Interviewer: What is the target?

Designer: It is bL17, a protein of the large subunit of the bacterial ribosome.

Interviewer: And the binder is a nanobody, numbered sequentially along its chain rather than by an antibody scheme.

The target sequence is MPRPRKGKRLGGSASHQKAILSNLTEALIWDEQITTTLTKAKVLRPYAEKIITKARRGDLHSRRLVLRHLSDLEVITKLFDEIAPRYKERPGGYTRIVKLGPRRGDNAEMAMIELV

The starting binder is DVQLVESGGGLVQPGGSLRLSCAASGRDFSDDAMGWFRQAPGKEREFVVAINDDVITKDAVSLEGRFTISRDNAKNTVYLQINSLRPEDTAVYYCASSARRGFPKLSREDAYDYWGQGTLVTVSS

Co-folded model of the target and the binder:
Amino acid sequence: MPRPRKGKRLGGSASHQKAILSNLTEALIWDEQITTTLTKAKVLRPYAEKIITKARRGDLHSRRLVLRHLSDLEVITKLFDEIAPRYKERPGGYTRIVKLGPRRGDNAEMAMIELV
Amino acid sequence: DVQLVESGGGLVQPGGSLRLSCAASGRDFSDDAMGWFRQAPGKEREFVVAINDDVITKDAVSLEGRFTISRDNAKNTVYLQINSLRPEDTAVYYCASSARRGFPKLSREDAYDYWGQGTLVTVSS
């Protein structure tokens, strides 16, 4: 039996989905490696990579664009000062997903997503 | 009324394993972020691992794959499995919880609103 969704707290609205993805992106940038469901990792990857691509420019305009998606200033500072500079010569592919198999209890398929 | 109670600590030999439990009460904790911290004698308390929803965050120390967090929302309980125990893992282990959604820095103590009293793990040398 599949695990029920975390109901209304994860909601179906576009703005609620964006808030979830923003929070996951900040966790990924801060910790550089997180484990979550495979479904969330797959949705997170393109969202986070677009933000990293914006941050590679490093200018004020790109900082303003990132602020539309992320709110934690320490995370944003890390993104621009440490993370994005790693990828200056790289047009994409900043993350890797490793499948970890089902977890106990609800058998949700788990994955690690990390910055490469 | 909100309370976190750790259990499962004790004396173990190097290479052994322990499973710590953190029983939460007073309300439903299924939407809380839950974290494990530890404090070795004479050291500052340090982050081990946290879970928020189905997202797991680990400290660099726990990245050796020896520390595994899980939760059972039906029992309002979070677990820490510690394998391949070493003398340097000797510490009081604390469970902590946060009701605040959307913060990315679960490795910081100030992210957490409630703390347990701790359970002592001693690994003989």
């Amino acid at each position: 039996m599949p695990r029920p969704r975390k109901g209304k707290r994860l909601g179906g609205s576009a703005s609620h989905q964006k808030a979830i993805l923003s929070n996951l992106t900040e966790a990924l940038i801060w910790d550089e490696q997180i484990t979550t469901t495979l479904t969330k990792a797959k949705v997170l990857r393109p969202y986070a990579e677009k933000i990293i691509t914006k941050a590679r420019r490093g200018d004020l305009h790109s900082r303003r664009l990132v602020l539309r998606h992320l709110s934690d200033l320490e995370v944003i500072t890390k993104l621009f000062d440490e993370i994005a500079p790693r990828y200056k010569e790289r047009p994409g592919g900043y993350t890797r997903i490793v499948k970890l198999g089902p977890r106990r209890g609800d058998n949700a398929e788990m994955a690690m997503i990390e910055l490469v | 009324d909100v309370q976190l109670v750790e259990s499962g600590g004790g004396l173990v030999q190097p290479g052994g394993s322990l499973r710590l439990s953190c029983a939460a009460s007073g309300r439903d904790f299924s939407d809380d972020a839950m974290g494990w911290f530890r404090q070795a004698p004479g050291k500052e308390r340090e982050f081990v691992v946290a879970i928020n929803d189905d997202v797991i965050t680990k400290d660099a120390v726990s990245l050796e794959g020896r520390f595994t967090i899980s939760r059972d929302n039906a029992k309002n309980t979070v677990y820490l499995q510690i394998n391949s125990l070493r003398p340097e893992d000797t510490a009081v282990y604390y469970c902590a919880s946060s009701a605040r959604r959307g913060f990315p820095k679960l490795s910081r103590e100030d992210a957490y609103d409630y703390w347990g009293q701790g359970t002592l793990v001693t690994v003989s040398s």

Where is the site?

Designer: It spans a helical stretch of the target from I20 to D31, the strand from Q33 to T37, nearby K40, and the acidic pair D72 and E74. The binder approaches mainly with CDR2 and CDR3. All structures and outcomes here are computed predictions about that interface, not measurements.

Interviewer: With I56M, in CDR2, is the binder predicted to become less sticky toward the target?

Designer: No, about equally sticky, so I56 stays. Both residues rest against the target's T35 and hydrogen-bond to it, backbone to backbone. That bond needs no particular side chain, and methionine keeps the nonpolar contact.

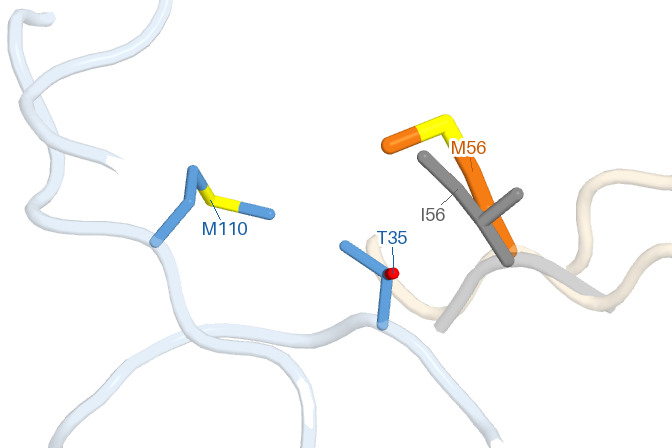
I56M beside target T35 and M110, with the old side chain gray, the new one orange and target residues blue. These views use one predicted model apiece and draw its polar contacts as dashes; some don't hold up in repeat predictions, and the text doesn't count them.

Interviewer: Rate T57L, next door, as positive, negative or null for predicted affinity.

Designer: Null, most likely, and it is not kept. Leucine lies against the target's D31 just as threonine does, so the extra bulk finds no new partner.

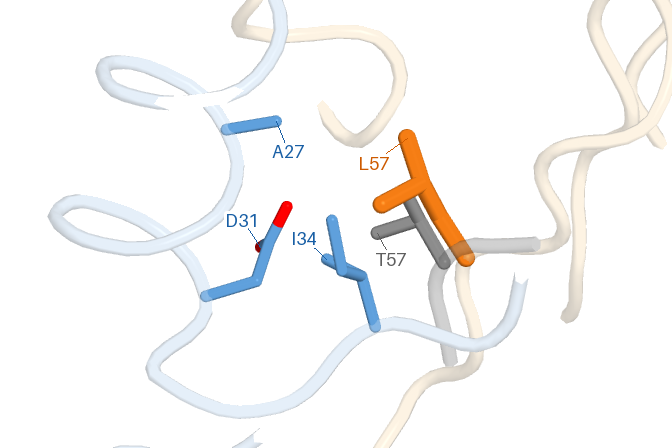
T57L with target A27, D31 and I34.

Interviewer: Would D54E, also in CDR2, make a stronger or weaker candidate?

Designer: Neither; it is modelled as equivalent, so D54 stays. Aspartate hydrogen-bonds to the target's T36, touches T37 and forms a salt bridge with K40. The longer glutamate keeps a backbone hydrogen bond to T36 but otherwise turns to I20 and L24 and hydrogen-bonds to N23. The exchange apparently balances out.

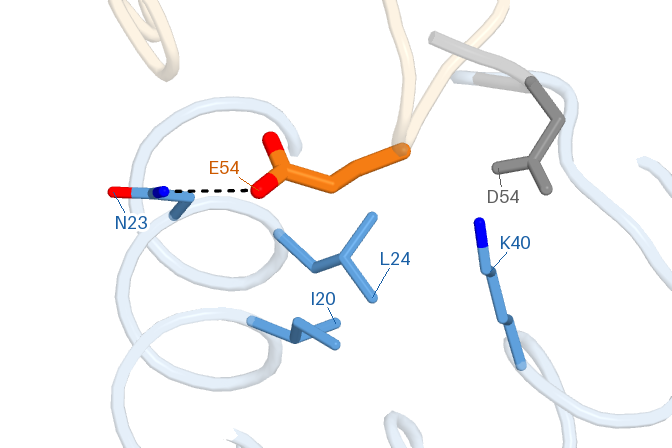
D54E, with the old binder laid onto the new pose, near target I20, N23, L24 and K40.

Interviewer: Does I56N make the binder less sticky?

Designer: Yes, it is predicted to, and it is dropped. Isoleucine sits against the target's T35, whereas the asparagine variant cannot be placed reliably. Since methionine is tolerated, I infer that a nonpolar side chain helps hold this backbone against the target's strand.

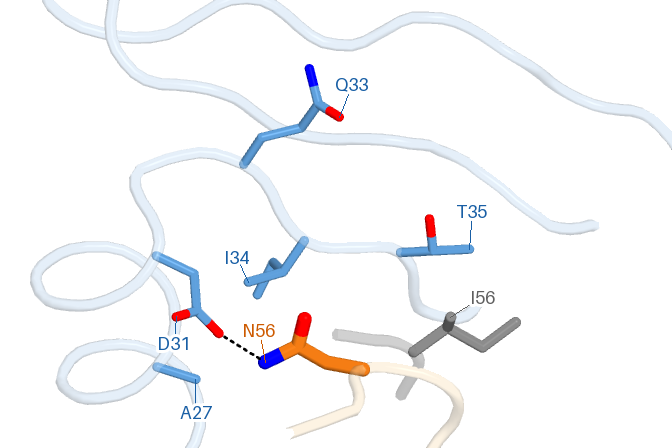
I56N with target A27, D31, Q33, I34 and T35.

Interviewer: How do you rate P104A, in CDR3?

Designer: Positive for predicted affinity, and it becomes the baseline. Alanine touches the target's E26 and A27, as proline does, but the neighbouring binder residue F103 gains contact with target L24. Removing proline's rigid ring may let the loop settle better against the helix.

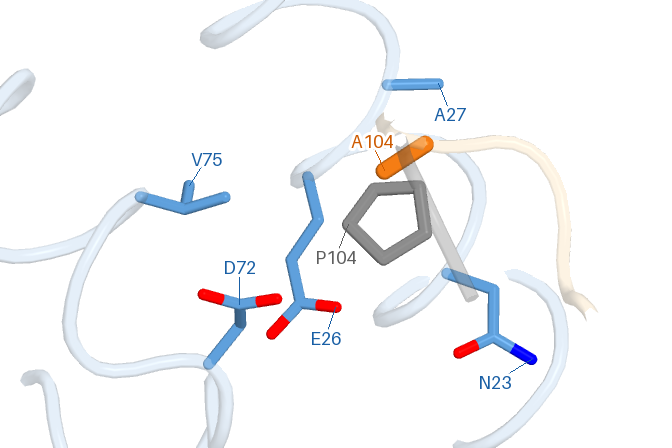
P104A with target N23, E26, A27, D72 and V75.

Interviewer: Is K105Y, one position along, a stronger or weaker candidate?

Designer: Far weaker in the prediction, so K105 stays. Lysine lies along the target's W30 and forms salt bridges with D72 and E74. With tyrosine, no dependable arrangement emerges. A bulky, neutral ring probably suits this acidic patch poorly.

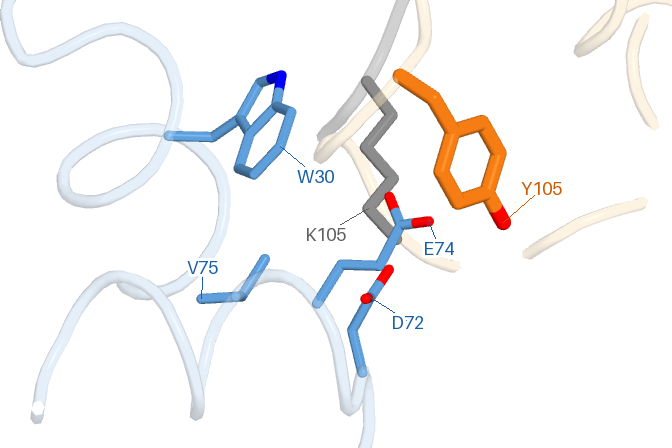
K105Y with target W30, D72, E74 and V75.

Interviewer: With K105V, does the binder lose stickiness?

Designer: Yes, it is expected to, so this is dropped too. Valine touches the target's W30 and E26 but cannot form salt bridges. The binder's R108 picks up W30 and a salt bridge with D72, and its S107 hydrogen-bonds to D31, which may cushion the loss. Meanwhile, in CDR2, D54 loses a hydrogen bond to target T36 and V55 loses touch with I34.

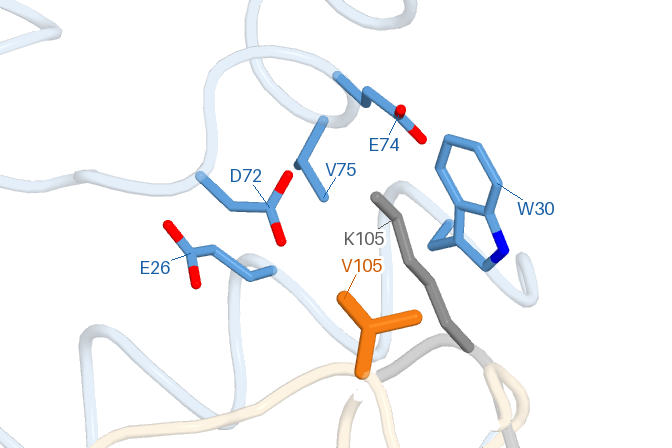
K105V with target E26, W30, D72, E74 and V75.

Interviewer: Is F103Y, in CDR3, positive, negative or null?

Designer: Most likely positive for modelled affinity, and it joins P104A in the baseline. Both rings rest on the target's N23 and L24. Tyrosine's hydroxyl might suit this partly polar surface, but no new hydrogen bond appears, so the contacts leave the gain unexplained.

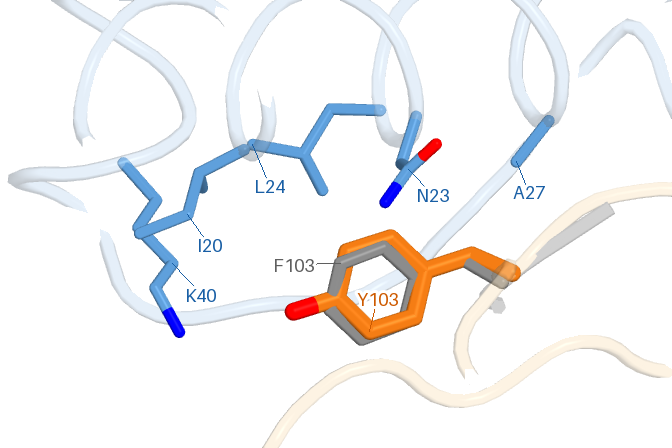
F103Y with target I20, N23, L24, A27 and K40.

Interviewer: Back in CDR2, would T57I be stronger or weaker?

Designer: Stronger, the prediction suggests, and it is carried forward. Isoleucine keeps threonine's contact with the target's D31 and adds the nonpolar I34. Leucine does not make that contact, so shape may matter: isoleucine branches close to the backbone, as threonine does. The leucine comparison uses an earlier baseline, though.

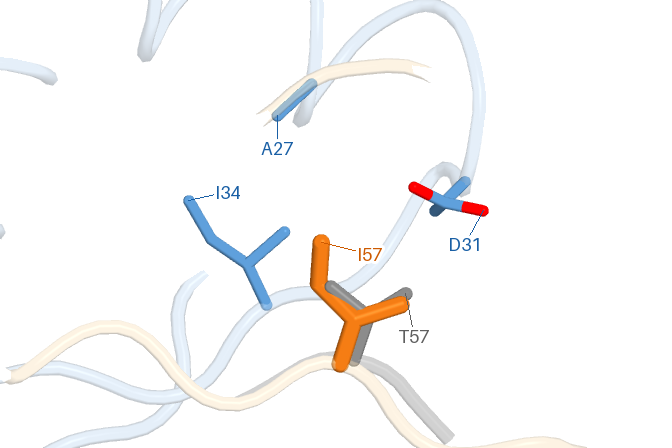
T57I with target A27, D31 and I34.

Interviewer: Does R101K, in CDR3, make the binder less sticky?

Designer: No, it is computed to be about as sticky, and R101 stays. The positive charge is preserved, and neither residue has a lasting contact with the target.

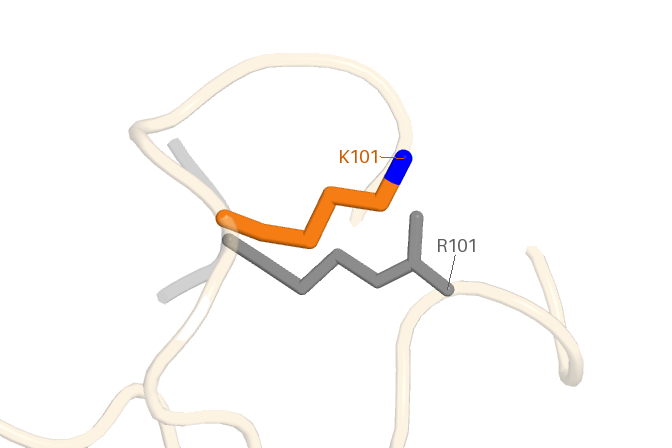
R101K, with no target residue close enough to draw.

Interviewer: How does N52K, in CDR2, rate?

Designer: Null, most likely, for predicted affinity, so it is not adopted. Neither residue engages the target, though other contacts shift. The binder's I56 gains contact with target T35, while D53 loses its salt bridge to K40, V55 leaves L24, and K105 sits less closely against D72. Together these make little difference.

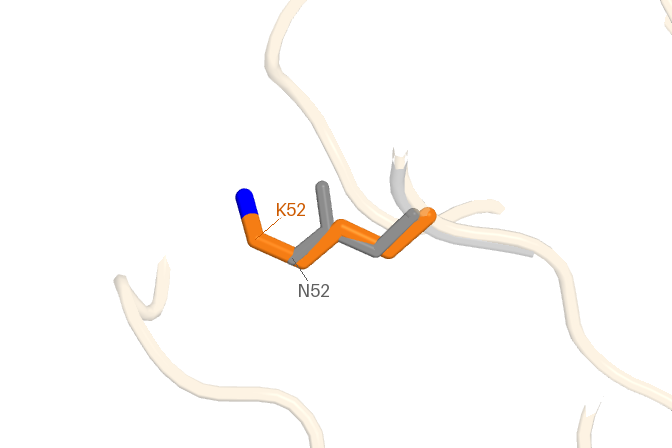
N52K, with no target residue near enough to show.

Interviewer: Is F29L, in CDR1, a stronger or weaker candidate?

Designer: Neither; the two are predicted to be equivalent, and F29 stays. Both the ring and the smaller leucine lie away from the interface.

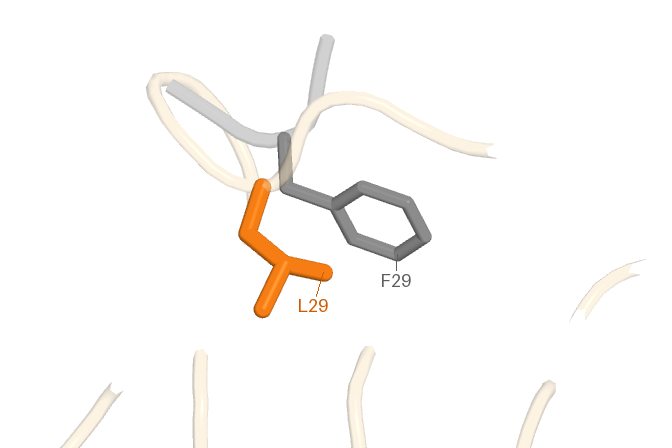
F29L, with no target residue within drawing range.

Interviewer: Does A111S, in CDR3, cost any stickiness?

Designer: No, the expected binding is much the same, so the baseline stands. Alanine makes no regular contact with the target, and serine's added hydroxyl finds no partner there either.

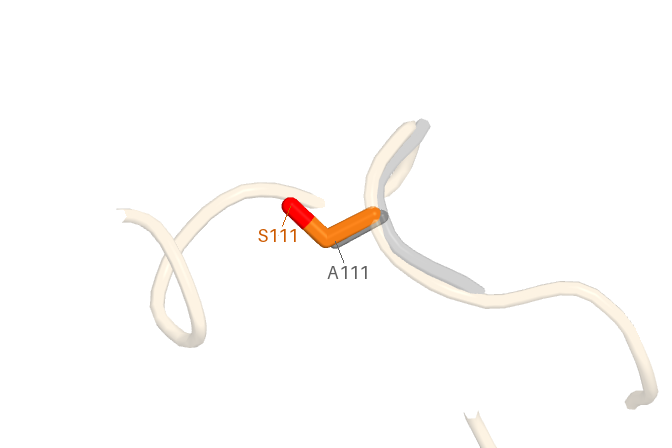
A111S, with no target residue close enough to appear.

Interviewer: Rate D53G, in CDR2.

Designer: Most likely null for modelled affinity, and D53 stays. Aspartate forms a salt bridge with the target's K40, and glycine gives up that contact entirely. The bridge therefore seems dispensable, perhaps because the binder's D54 also pairs with K40.

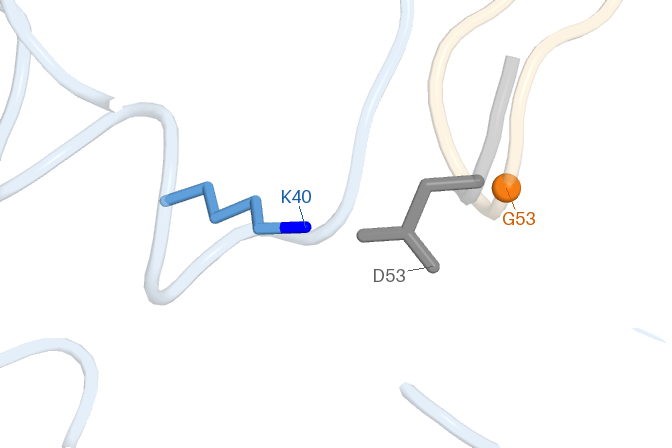
D53G with target K40.

Interviewer: Would K105N, in CDR3, be stronger or weaker?

Designer: Far weaker, by the prediction, and it is discarded. Asparagine hydrogen-bonds to the target's D72, but the salt bridges with D72 and E74 and the contact with W30 are gone. Taken with tyrosine and valine, this suggests the position needs lysine's combination of reach and positive charge.

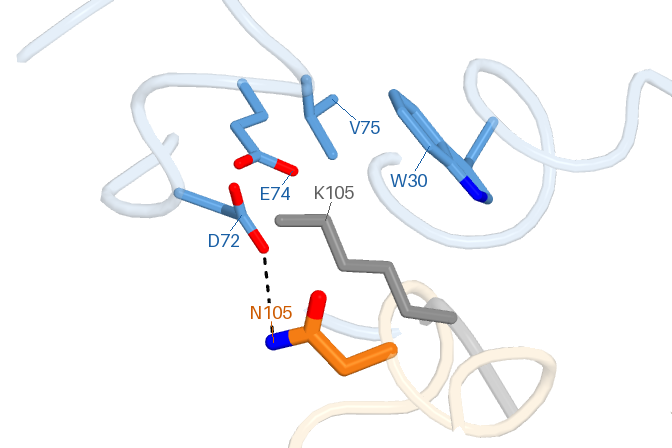
K105N with target W30, D72, E74 and V75.

Interviewer: With S107G, in the same loop, is the binder less sticky?

Designer: No, it is predicted to be about equally sticky, so S107 stays. Serine only grazes the target's W30 and D31, leaving glycine little to lose. The binder's K105 also sits less closely against D72, at no evident cost.

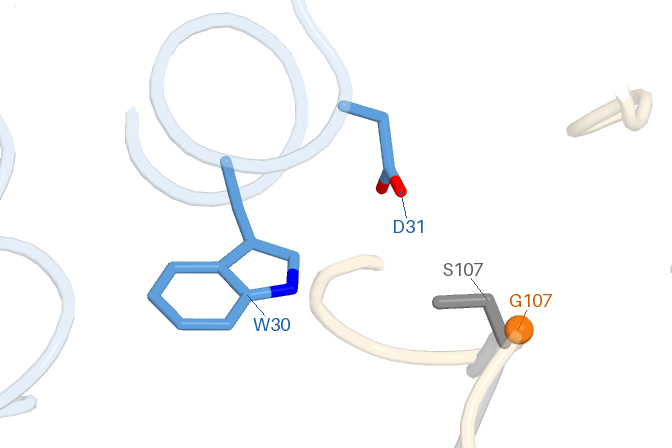
S107G with target W30 and D31.

Interviewer: And D53T, in CDR2: positive, negative or null?

Designer: Strongly negative for predicted affinity, so it is dropped. Threonine merely brushes the target's K40 where aspartate forms a salt bridge, and the binder's D54 loses a hydrogen bond to T36. The missing charge cannot be the whole reason, because glycine is tolerated. More plausibly, threonine's branched side chain disturbs the loop and displaces its neighbour.

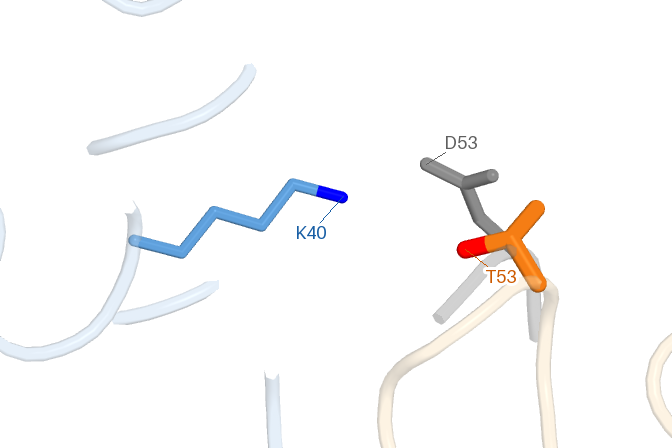
D53T with target K40.

Interviewer: Which design is best overall?

Designer: The one carrying T57I/F103Y/P104A. Its predicted binding is far better than the starting design's, although confidence in the modelled interface is only moderate.

Its sequence is DVQLVESGGGLVQPGGSLRLSCAASGRDFSDDAMGWFRQAPGKEREFVVAINDDVIIKDAVSLEGRFTISRDNAKNTVYLQINSLRPEDTAVYYCASSARRGYAKLSREDAYDYWGQGTLVTVSS

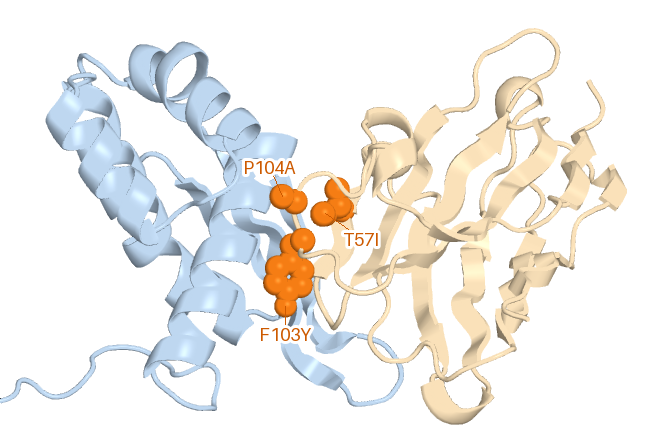
The whole final complex, with the target pale blue, the binder pale orange and the side chains that differ from the start as orange spheres.

Interviewer: So what does this target want from a binder?

Designer: In CDR3, the predictions favor a long, positively charged side chain at 105, lying along the target's W30 and pairing with D72 and E74, with the binder's R108 alongside. Against the target's helix, they prefer tyrosine at 103, over N23 and L24, and alanine rather than proline at 104, by E26.

In CDR2, they favor a nonpolar residue at 56, whose backbone bonds to target T35, and isoleucine at 57, reaching I34. Aspartate or glutamate serves at 54, by T36. The binder's V55 and framework L63 also touch target L24 and Q33 respectively, though no step varies them.

The substitutions tried at binder positions 29, 52, 101, 107 and 111 make little difference. What the predictions warn against is a neutral residue at 105, asparagine at 56, and threonine at 53, where aspartate or glycine fits.